The target is a stress-response A/B barrel domain-containing protein from Gammaproteobacteria.

Target sequence: MIRHMVMVKLKPGTSKEAQSLFDRFGAMVGSFDGLLGFSGGAYSSPEGINRGFNYGFSMDFRDAAARDRYLPSPEHVAIAQDIGPLLDGSFDDCVVAFDYVC

Starting minibinder sequence: QDEIEELRELVEQLEEEGADDDFALRYARPMLRFLERRGEAEGRRSSSREYRQLLRQFRRAIRQAIRAARRRRRNQ

Predicted structure:
Amino acid sequence: MIRHMVMVKLKPGTSKEAQSLFDRFGAMVGSFDGLLGFSGGAYSSPEGINRGFNYGFSMDFRDAAARDRYLPSPEHVAIAQDIGPLLDGSFDDCVVAFDYVC
Amino acid sequence: QDEIEELRELVEQLEEEGADDDFALRYARPMLRFLERRGEAEGRRSSSREYRQLLRQFRRAIRQAIRAARRRRRNQ
């Protein structure tokens, strides 16, 4: 299984837009072959070591082939475009993606 | 390989159309390279069909991104 993790730094006041995006991700589970699960939410730890990243989500893929079909897909690119205006800065400052086998 | 060349041209078009904070712009170039490298590694017909499907999916995605970028500019 591949866990695809993403942290984003979104503009203040965008919680409704973030929830809408997470709902769209969640709706893909069971309809996109090899996407097994999704979770996402706002940063909630009192530790405060999030470096300004205020939202995170993860997508669980059956294998690397499923993840590799998802990344270039129109579904993913459309969501990526809708995230862009919500970022509180540049892509390089506001998006971290991190994948691991589990 | 005509498909990968078409994708290069489309990604170049997206770069020209993109806004400063266009996430698709920053995503598209690394994904094109991934697909180029995978194409170099493909040597079997069954892999060729799957690879061609990935190329078609990415082409649709980038064309959609170009249209969205154009809409954003018209609304500025």
């Amino acid at each position: 299984m591949i866990r695809h993790m993403v942290m984003v730094k979104l503009k203040p006041g965008t919680s409704k837009e973030a929830q809408s995006l997470f709902d769209r991700f969640g709706a893909m589970v069971g309809s996109f072959d090899g996407l097994l699960g999704f979770s996402g939410g706002a940063y909630s730890s009192p530790e405060g070591i999030n470096r300004g990243f205020n939202y995170g989500f993860s997508m669980d893929f059956r294998d690397a082939a499923a993840r590799d079909r998802y990344l270039p897909s129109p579904e993913h690119v459309a969501i990526a475009q809708d995230i862009g205006p919500l970022l509180d800065g540049s892509f390089d400052d506001c998006v971290v993606a991190f994948d691991y086998v589990c | 390989q005509d498909e990968i060349e078409e994708l290069r041209e489309l990604v170049e078009q997206l770069e020209e159309e993109g806004a400063d904070d266009d996430f698709a712009l920053r995503y598209a170039r690394p994904m094109l390279r991934f697909l180029e490298r995978r194409g170099e590694a493909e040597g079997r017909r069954s892999s060729s069909r799957e690879y061609r499907q990935l190329l078609r999916q990415f082409r649709r995605a980038i064309r959609q991104a170009i249209r969205a970028a154009r809409r954003r500019r018209r609304n500025q």

All structures and binding changes described here are computational predictions that have not been checked by measurement.

How does the binder fare with L25->K in helix 2 and R49->P in helix 3?

Result: Predicted binding is essentially unchanged, and the starting sequence remains the working design. Neither original residue has a lasting contact with the target, which may explain the tolerance, although the mutant cannot be placed reliably on the target.

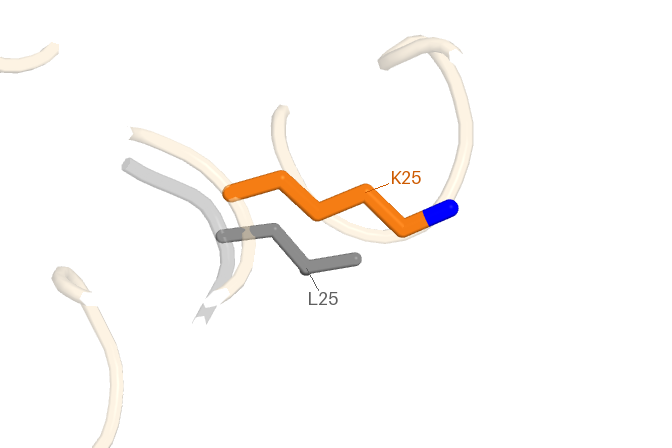
The L25->K edit, with the old side chain gray and the new one orange; target residues, otherwise blue, are too distant to appear. These views use one predicted model apiece and draw its polar contacts as dashes; the description keeps to bonds found in a majority of the models.

What happens with F58->H and Q64->M, both in helix 3?

Result: The mutant is predicted to bind worse. Binder F58 rests against target P72, while binder Q64 only grazes target P74 and Q81. The new contacts are uncertain. Aromatic rings stack well on proline, and the smaller, more polar histidine may do so less effectively, but either edit could be responsible.

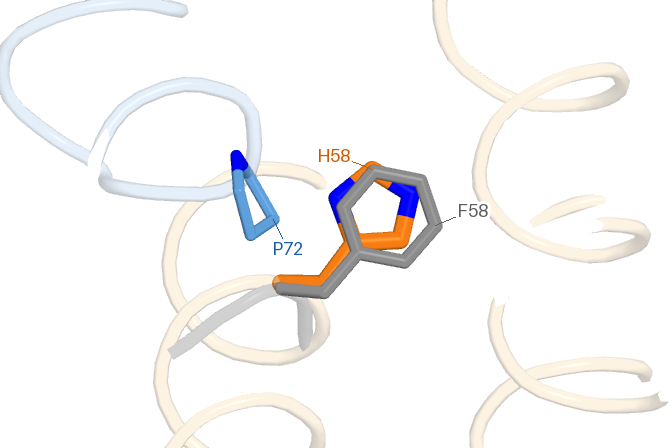
The F58->H edit beside target P72.

What is the effect of Q57->F with R60->E in helix 3?

Result: Predicted binding is reduced. Binder Q57 lies against target P74, which binder R60 just reaches. The mutant has no dependable modelled position, so crowding by the phenyl ring and an unfavorable charge reversal are only possible explanations.

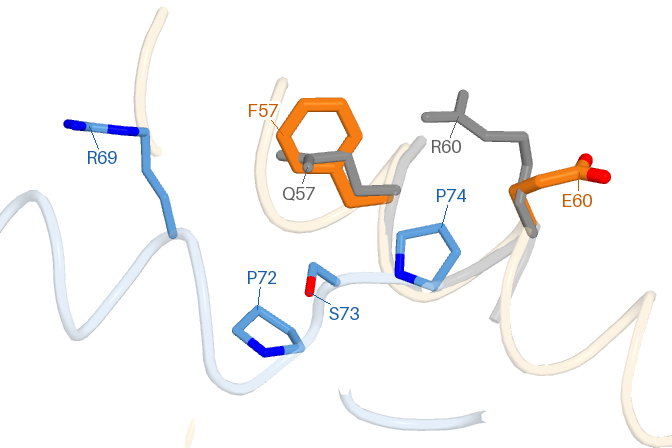
The Q57->F and R60->E edits near target R69, P72, S73 and P74.

How do the helix 3 edits L54->I, R60->A and A65->S perform together?

Result: This is a poorer predicted binder. Originally, binder L54 leans on target R69, binder R60 brushes target P74, and the backbone of binder A65 hydrogen-bonds to target Q81. With the mutant's placement unresolved, the contacts do not show which edit is costly.

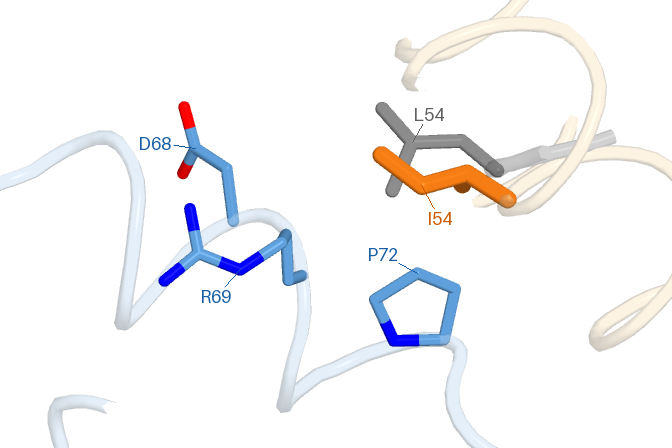
The L54->I edit with target D68, R69 and P72.

What follows from Q57->I and A61->Y, one turn apart in helix 3?

Result: Predicted binding is reduced. Binder Q57 meets target P74, and binder A61 sits against target P74 and V77. A space suited to alanine's methyl group may not hold a tyrosine ring, though no trustworthy arrangement emerges for the mutant and the isoleucine could also contribute.

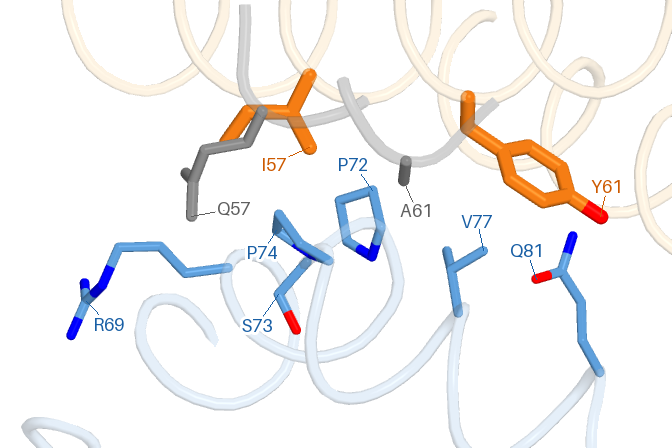
The Q57->I and A61->Y edits amid target residues including P74 and V77.

How does the binder respond to E50->L and L54->N in helix 3?

Result: It is predicted to bind worse. Both original residues meet target R69, binder E50 faintly and binder L54 more fully. The mutant's contacts cannot be assigned, but it gives up a negative charge and a nonpolar surface that plausibly complement that arginine's tip and stem.

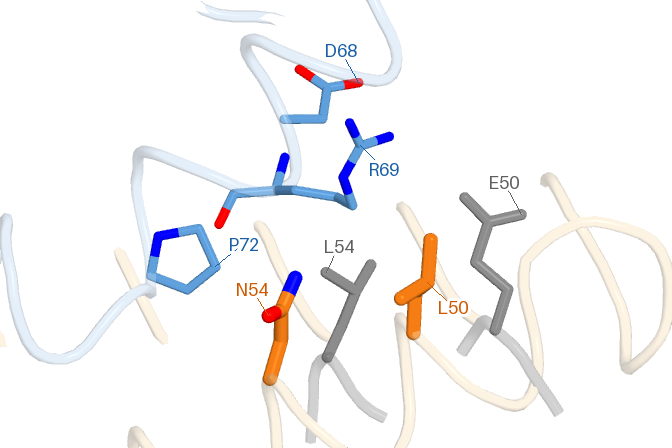
The E50->L and L54->N edits near target D68, R69 and P72.

What do P30->I in helix 2 and R60->Q in helix 3 do?

Result: Predicted binding is improved, and this mutant becomes the working design. Binder P30 has no stable target contact, whereas I30 reaches target F91. Binder Q60 settles against target P74, which R60 only skims. Binder F23 also gains target G84 and L87, and binder Y27 gains target A80. Replacing proline may regularize the helix while adding hydrophobic contact, but the two edits' shares cannot be separated.

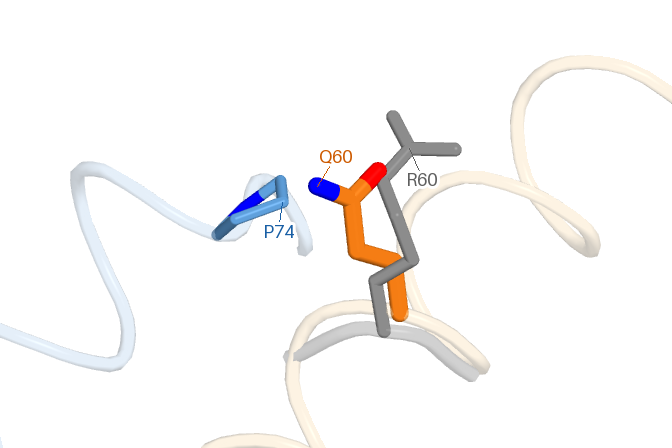
The R60->Q edit beside target P74.

What comes of F34->A in helix 2 with Q57->D and A65->Q in helix 3?

Result: Predicted binding is about the same, so the edits are not kept. Shortening binder F34 removes its contact with target D68, while binder Q65 adds target V77 to the Q81 contact that alanine makes. Binder position 57 stays at the margin, and binder F23 and Y27 lose target I83 and L71, respectively. Gains and losses may cancel.

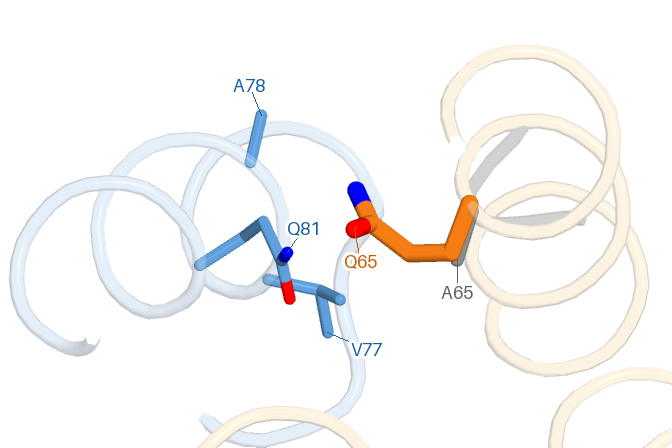
The A65->Q edit with target V77, A78 and Q81.

How does a mutant with Q53->G, L54->I and Q57->D in helix 3 compare?

Result: It is a better predicted binder and takes over as the working design. Binder position 53 has no lasting target contact before or after, binder I54 retains leucine's contact with target R69, and binder D57 only brushes target P72 and P74. Elsewhere, binder E50 gains a salt bridge to target R69, while binder Y27 loses its side-chain contact with target L71. The salt bridge may explain the gain, perhaps helped by extra negative charge nearby, but no single edit can be credited.

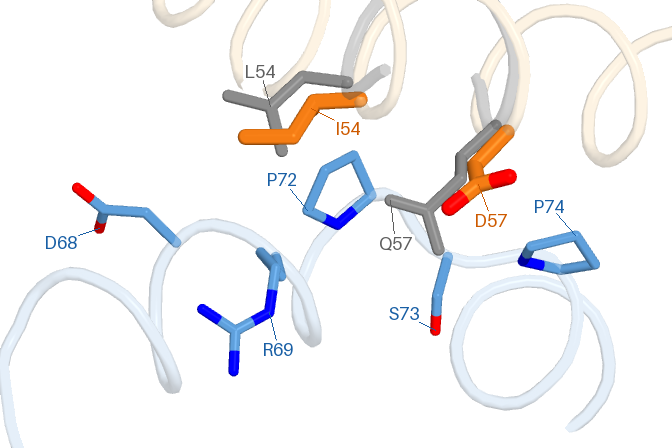
The L54->I and Q57->D edits near target D68, R69, P72, S73 and P74.

What happens when the loop edit D21->N accompanies A65->Q in helix 3?

Result: There is no clear change in predicted binding, and the working design stands. Binder D21 grazes target G84, whereas N21 hydrogen-bonds to the backbone of target Q81. Binder position 65 trades a faint touch on target Q81 for contact with target V77. The added contacts do not explain the flat outcome.

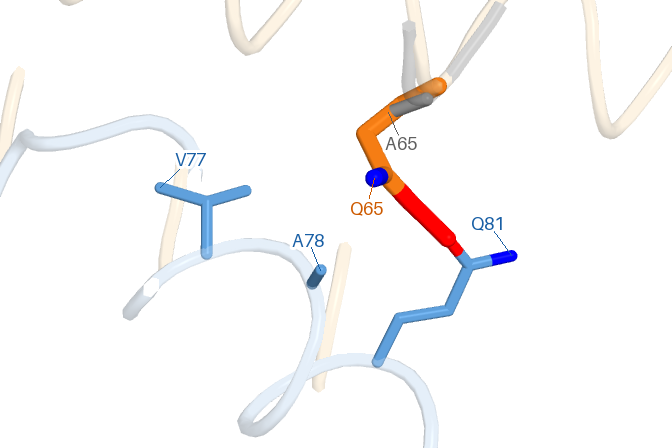
The A65->Q edit beside target V77, A78 and Q81.

What about Y27->W and R38->I in helix 2, plus Q64->M in helix 3?

Result: The mutant is predicted to bind worse. Binder W27 preserves tyrosine's hydrogen bonds to target H76 and the L71 backbone, but its ring lies against target P72 and V77 instead of H76, V77 and A80. Binder I38 cannot form arginine's salt bridge with target D68. The lost bridge or altered ring fit may outweigh the closer contact of binder M64 with target P74.

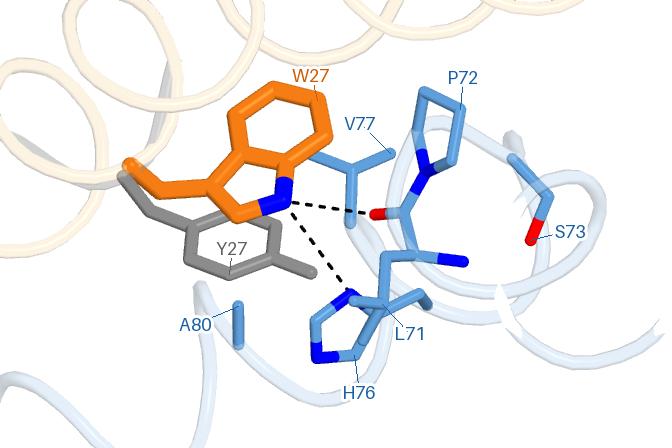
The Y27->W edit among target L71, P72, S73, H76, V77 and A80.

How does the design fare with F23->R, R26->I and M31->L in helix 2?

Result: Predicted binding is greatly reduced. In the working design, binder F23 nestles among target A80, I83, G84, L87 and F91. Binder R26 lies along target F91 and forms a salt bridge with target D92, and binder M31 covers target L71 and P72. The mutant cannot be positioned with confidence. Putting a charge into a hydrophobic patch and removing a salt bridge are likely costs, though neither is tested alone.

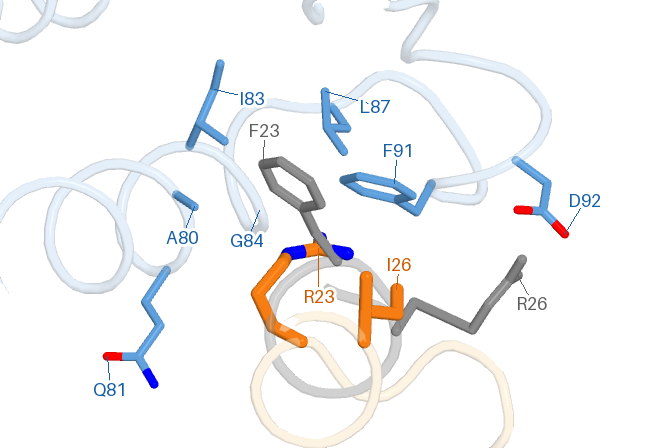
The F23->R and R26->I edits with target residues including I83, L87, F91 and D92.

What is the effect of E9->A in helix 1 and R45->A in a loop?

Result: Predicted binding is effectively unchanged, and neither edit is carried forward. Neither position engages the target before or after, so these charges appear dispensable to the interface.

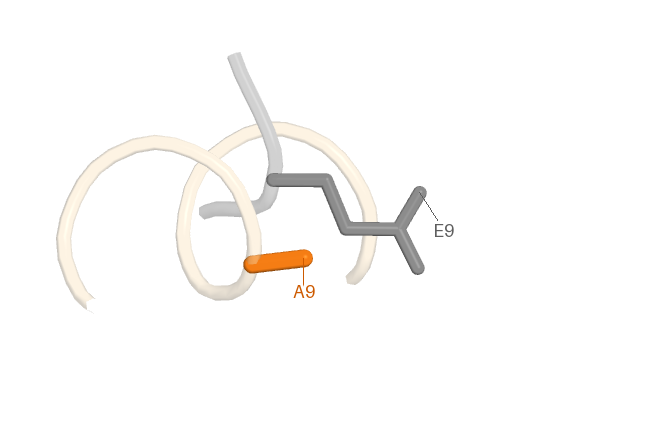
The E9->A edit, with no target residue near enough to show.

What happens when the loop edit S47->Q is paired with A65->Q in helix 3?

Result: This mutant is predicted to bind better and becomes the working design. Where binder A65 just reaches target Q81, Q65 rests against target V77 and Q81 and hydrogen-bonds to the latter. Binder F23 also gains target Q81, and binder I54 gains target P72. Binder position 47 has no stable target contact in either form. The longer amide at 65 plausibly helps, but the two earlier mutants carrying it show no gain, so its value seems to depend on the accompanying edits.

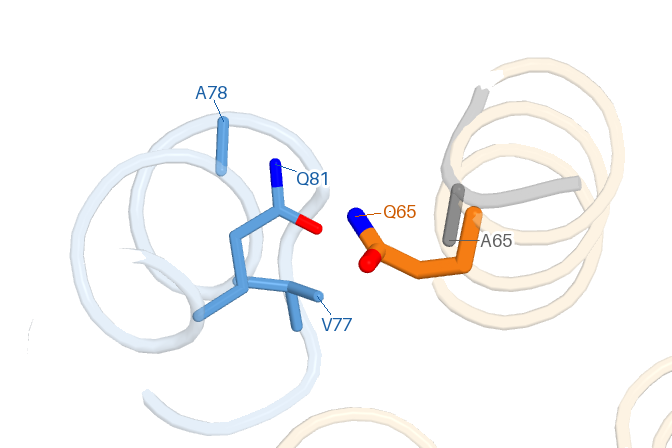
The A65->Q edit near target V77, A78 and Q81.

What do D20->A in a loop and A68->I and R71->E in helix 3 bring?

Result: The mutant is a far poorer predicted binder. None of the original residues holds a target contact, and among their replacements only I68 grazes the target, at Q81. Binder F23 loses target Q81, and binder R38 loses its salt bridge to target D68. These losses suggest an indirect effect, as contacts at the edited sites do not explain so large a drop.

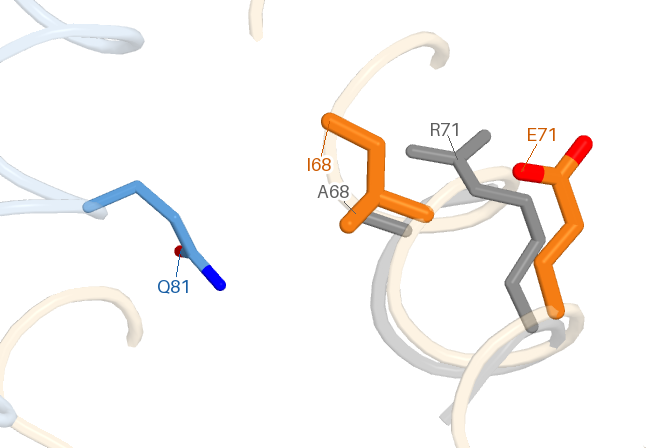
The A68->I and R71->E edits with target Q81.

How does D21->N in a loop perform alongside E42->L in helix 2?

Result: Predicted binding is reduced. Binder N21 again adds a hydrogen bond to the backbone of target Q81, while binder position 42 remains without steady contact. Binder F23 exchanges target Q81 for V95, binder I54 loses target P72, and binder A24 and Y27 gain target Q81 and A80, respectively. This reshuffling offers no clear cause.

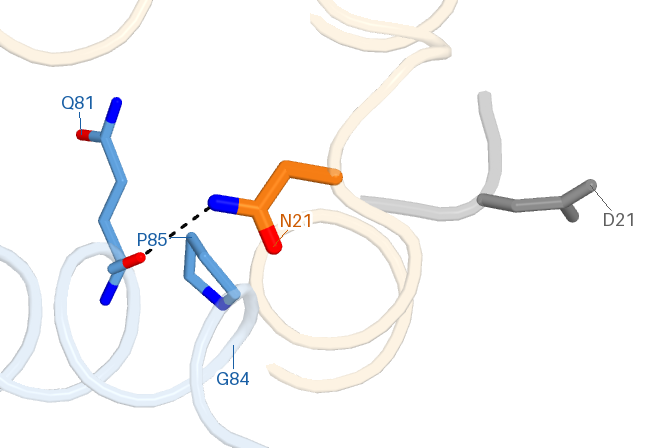
The D21->N edit near target Q81, G84 and P85, with the old binder overlaid on the new pose.

What follows from E16->S in helix 1 and A19->G in the adjoining loop?

Result: Predicted binding stays about level, and the working design is retained. Both positions lack persistent target contacts in either form, which probably explains why smaller side chains make little difference.

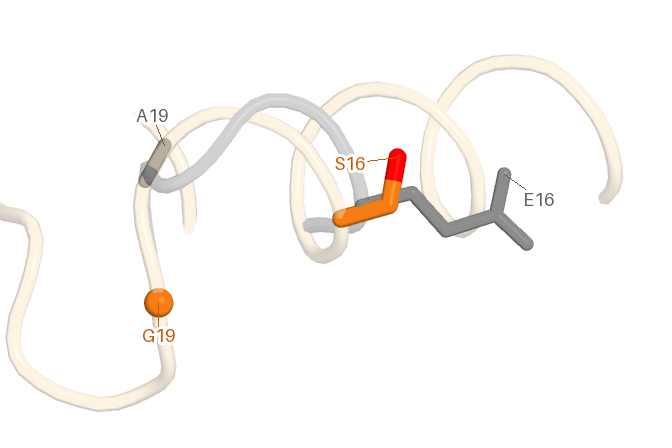
The E16->S and A19->G edits, with no target residue close enough to draw.

How does the binder respond to D57->I and Q65->E in helix 3?

Result: It is predicted to bind much worse. Binder D57 only skims target P72 and P74, whereas binder Q65 contacts target V77 and hydrogen-bonds to target Q81. Glutamate adds a charge and lacks the amide's hydrogen-bond donor, and isoleucine at 57 also appears in an earlier poorer mutant. Either could matter, but the new geometry is too uncertain to tell.

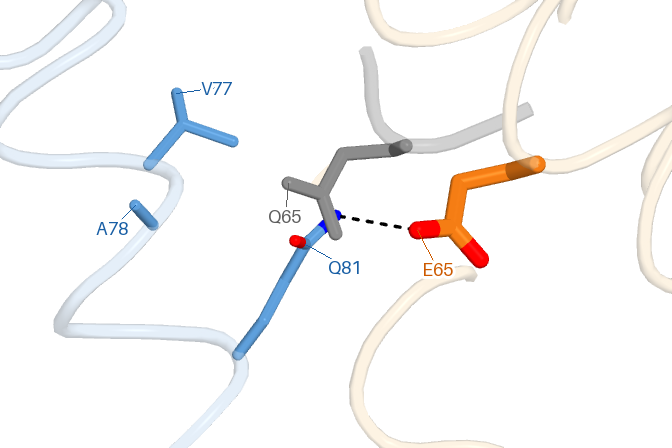
The Q65->E edit with target V77, A78 and Q81.

The best design overall carries P30->I, S47->Q, Q53->G, L54->I, Q57->D, R60->Q and A65->Q. It is predicted to bind far better than the start, and its interface is modelled with moderate confidence.

Final sequence: QDEIEELRELVEQLEEEGADDDFALRYARIMLRFLERRGEAEGRRSQSREYRGILRDFRQAIRQQIRAARRRRRNQ

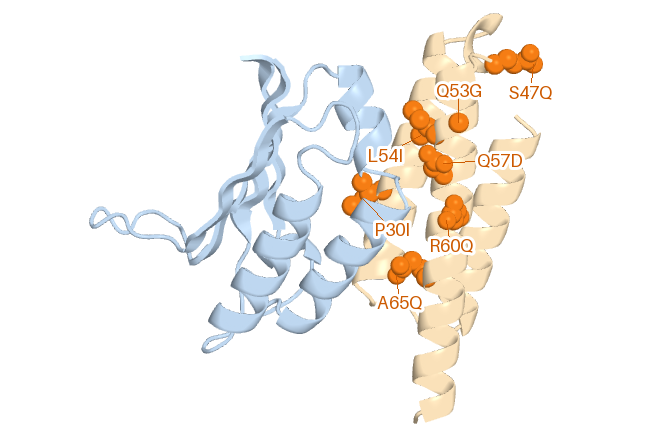
The whole final complex, with the target pale blue, the binder pale orange and side chains that differ from the start as orange spheres.

For this target, the predictions favor a largely hydrophobic face on binder helices 2 and 3, supported by complementary charges. Because every mutant combines edits, preferences at single positions are inferences. On binder helix 2, aromatic F23 covers the target patch around I83, L87 and F91, and nonpolar I30 adds to the contact with target F91. Binder Y27 supplies a ring and hydrogen bonds to target H76 and the L71 backbone, while binder M31 covers target L71 and P72.

On binder helix 3, the predictions favor nonpolar I54 and aromatic F58 against target P72, neutral Q60 and small A61 by target P74, and an amide at 65 facing target V77 and Q81. Binder R26, R38 and E50 form salt bridges with target D92, D68 and R69, respectively.

The predictions argue against a charge at binder position 23 or 65, more polar residues at 54 or 58, large hydrophobic residues at 57, bulk at 61, and removal of the salt-bridging side chains. An extra contact alone, such as the hydrogen bond from binder N21, does not ensure better predicted binding.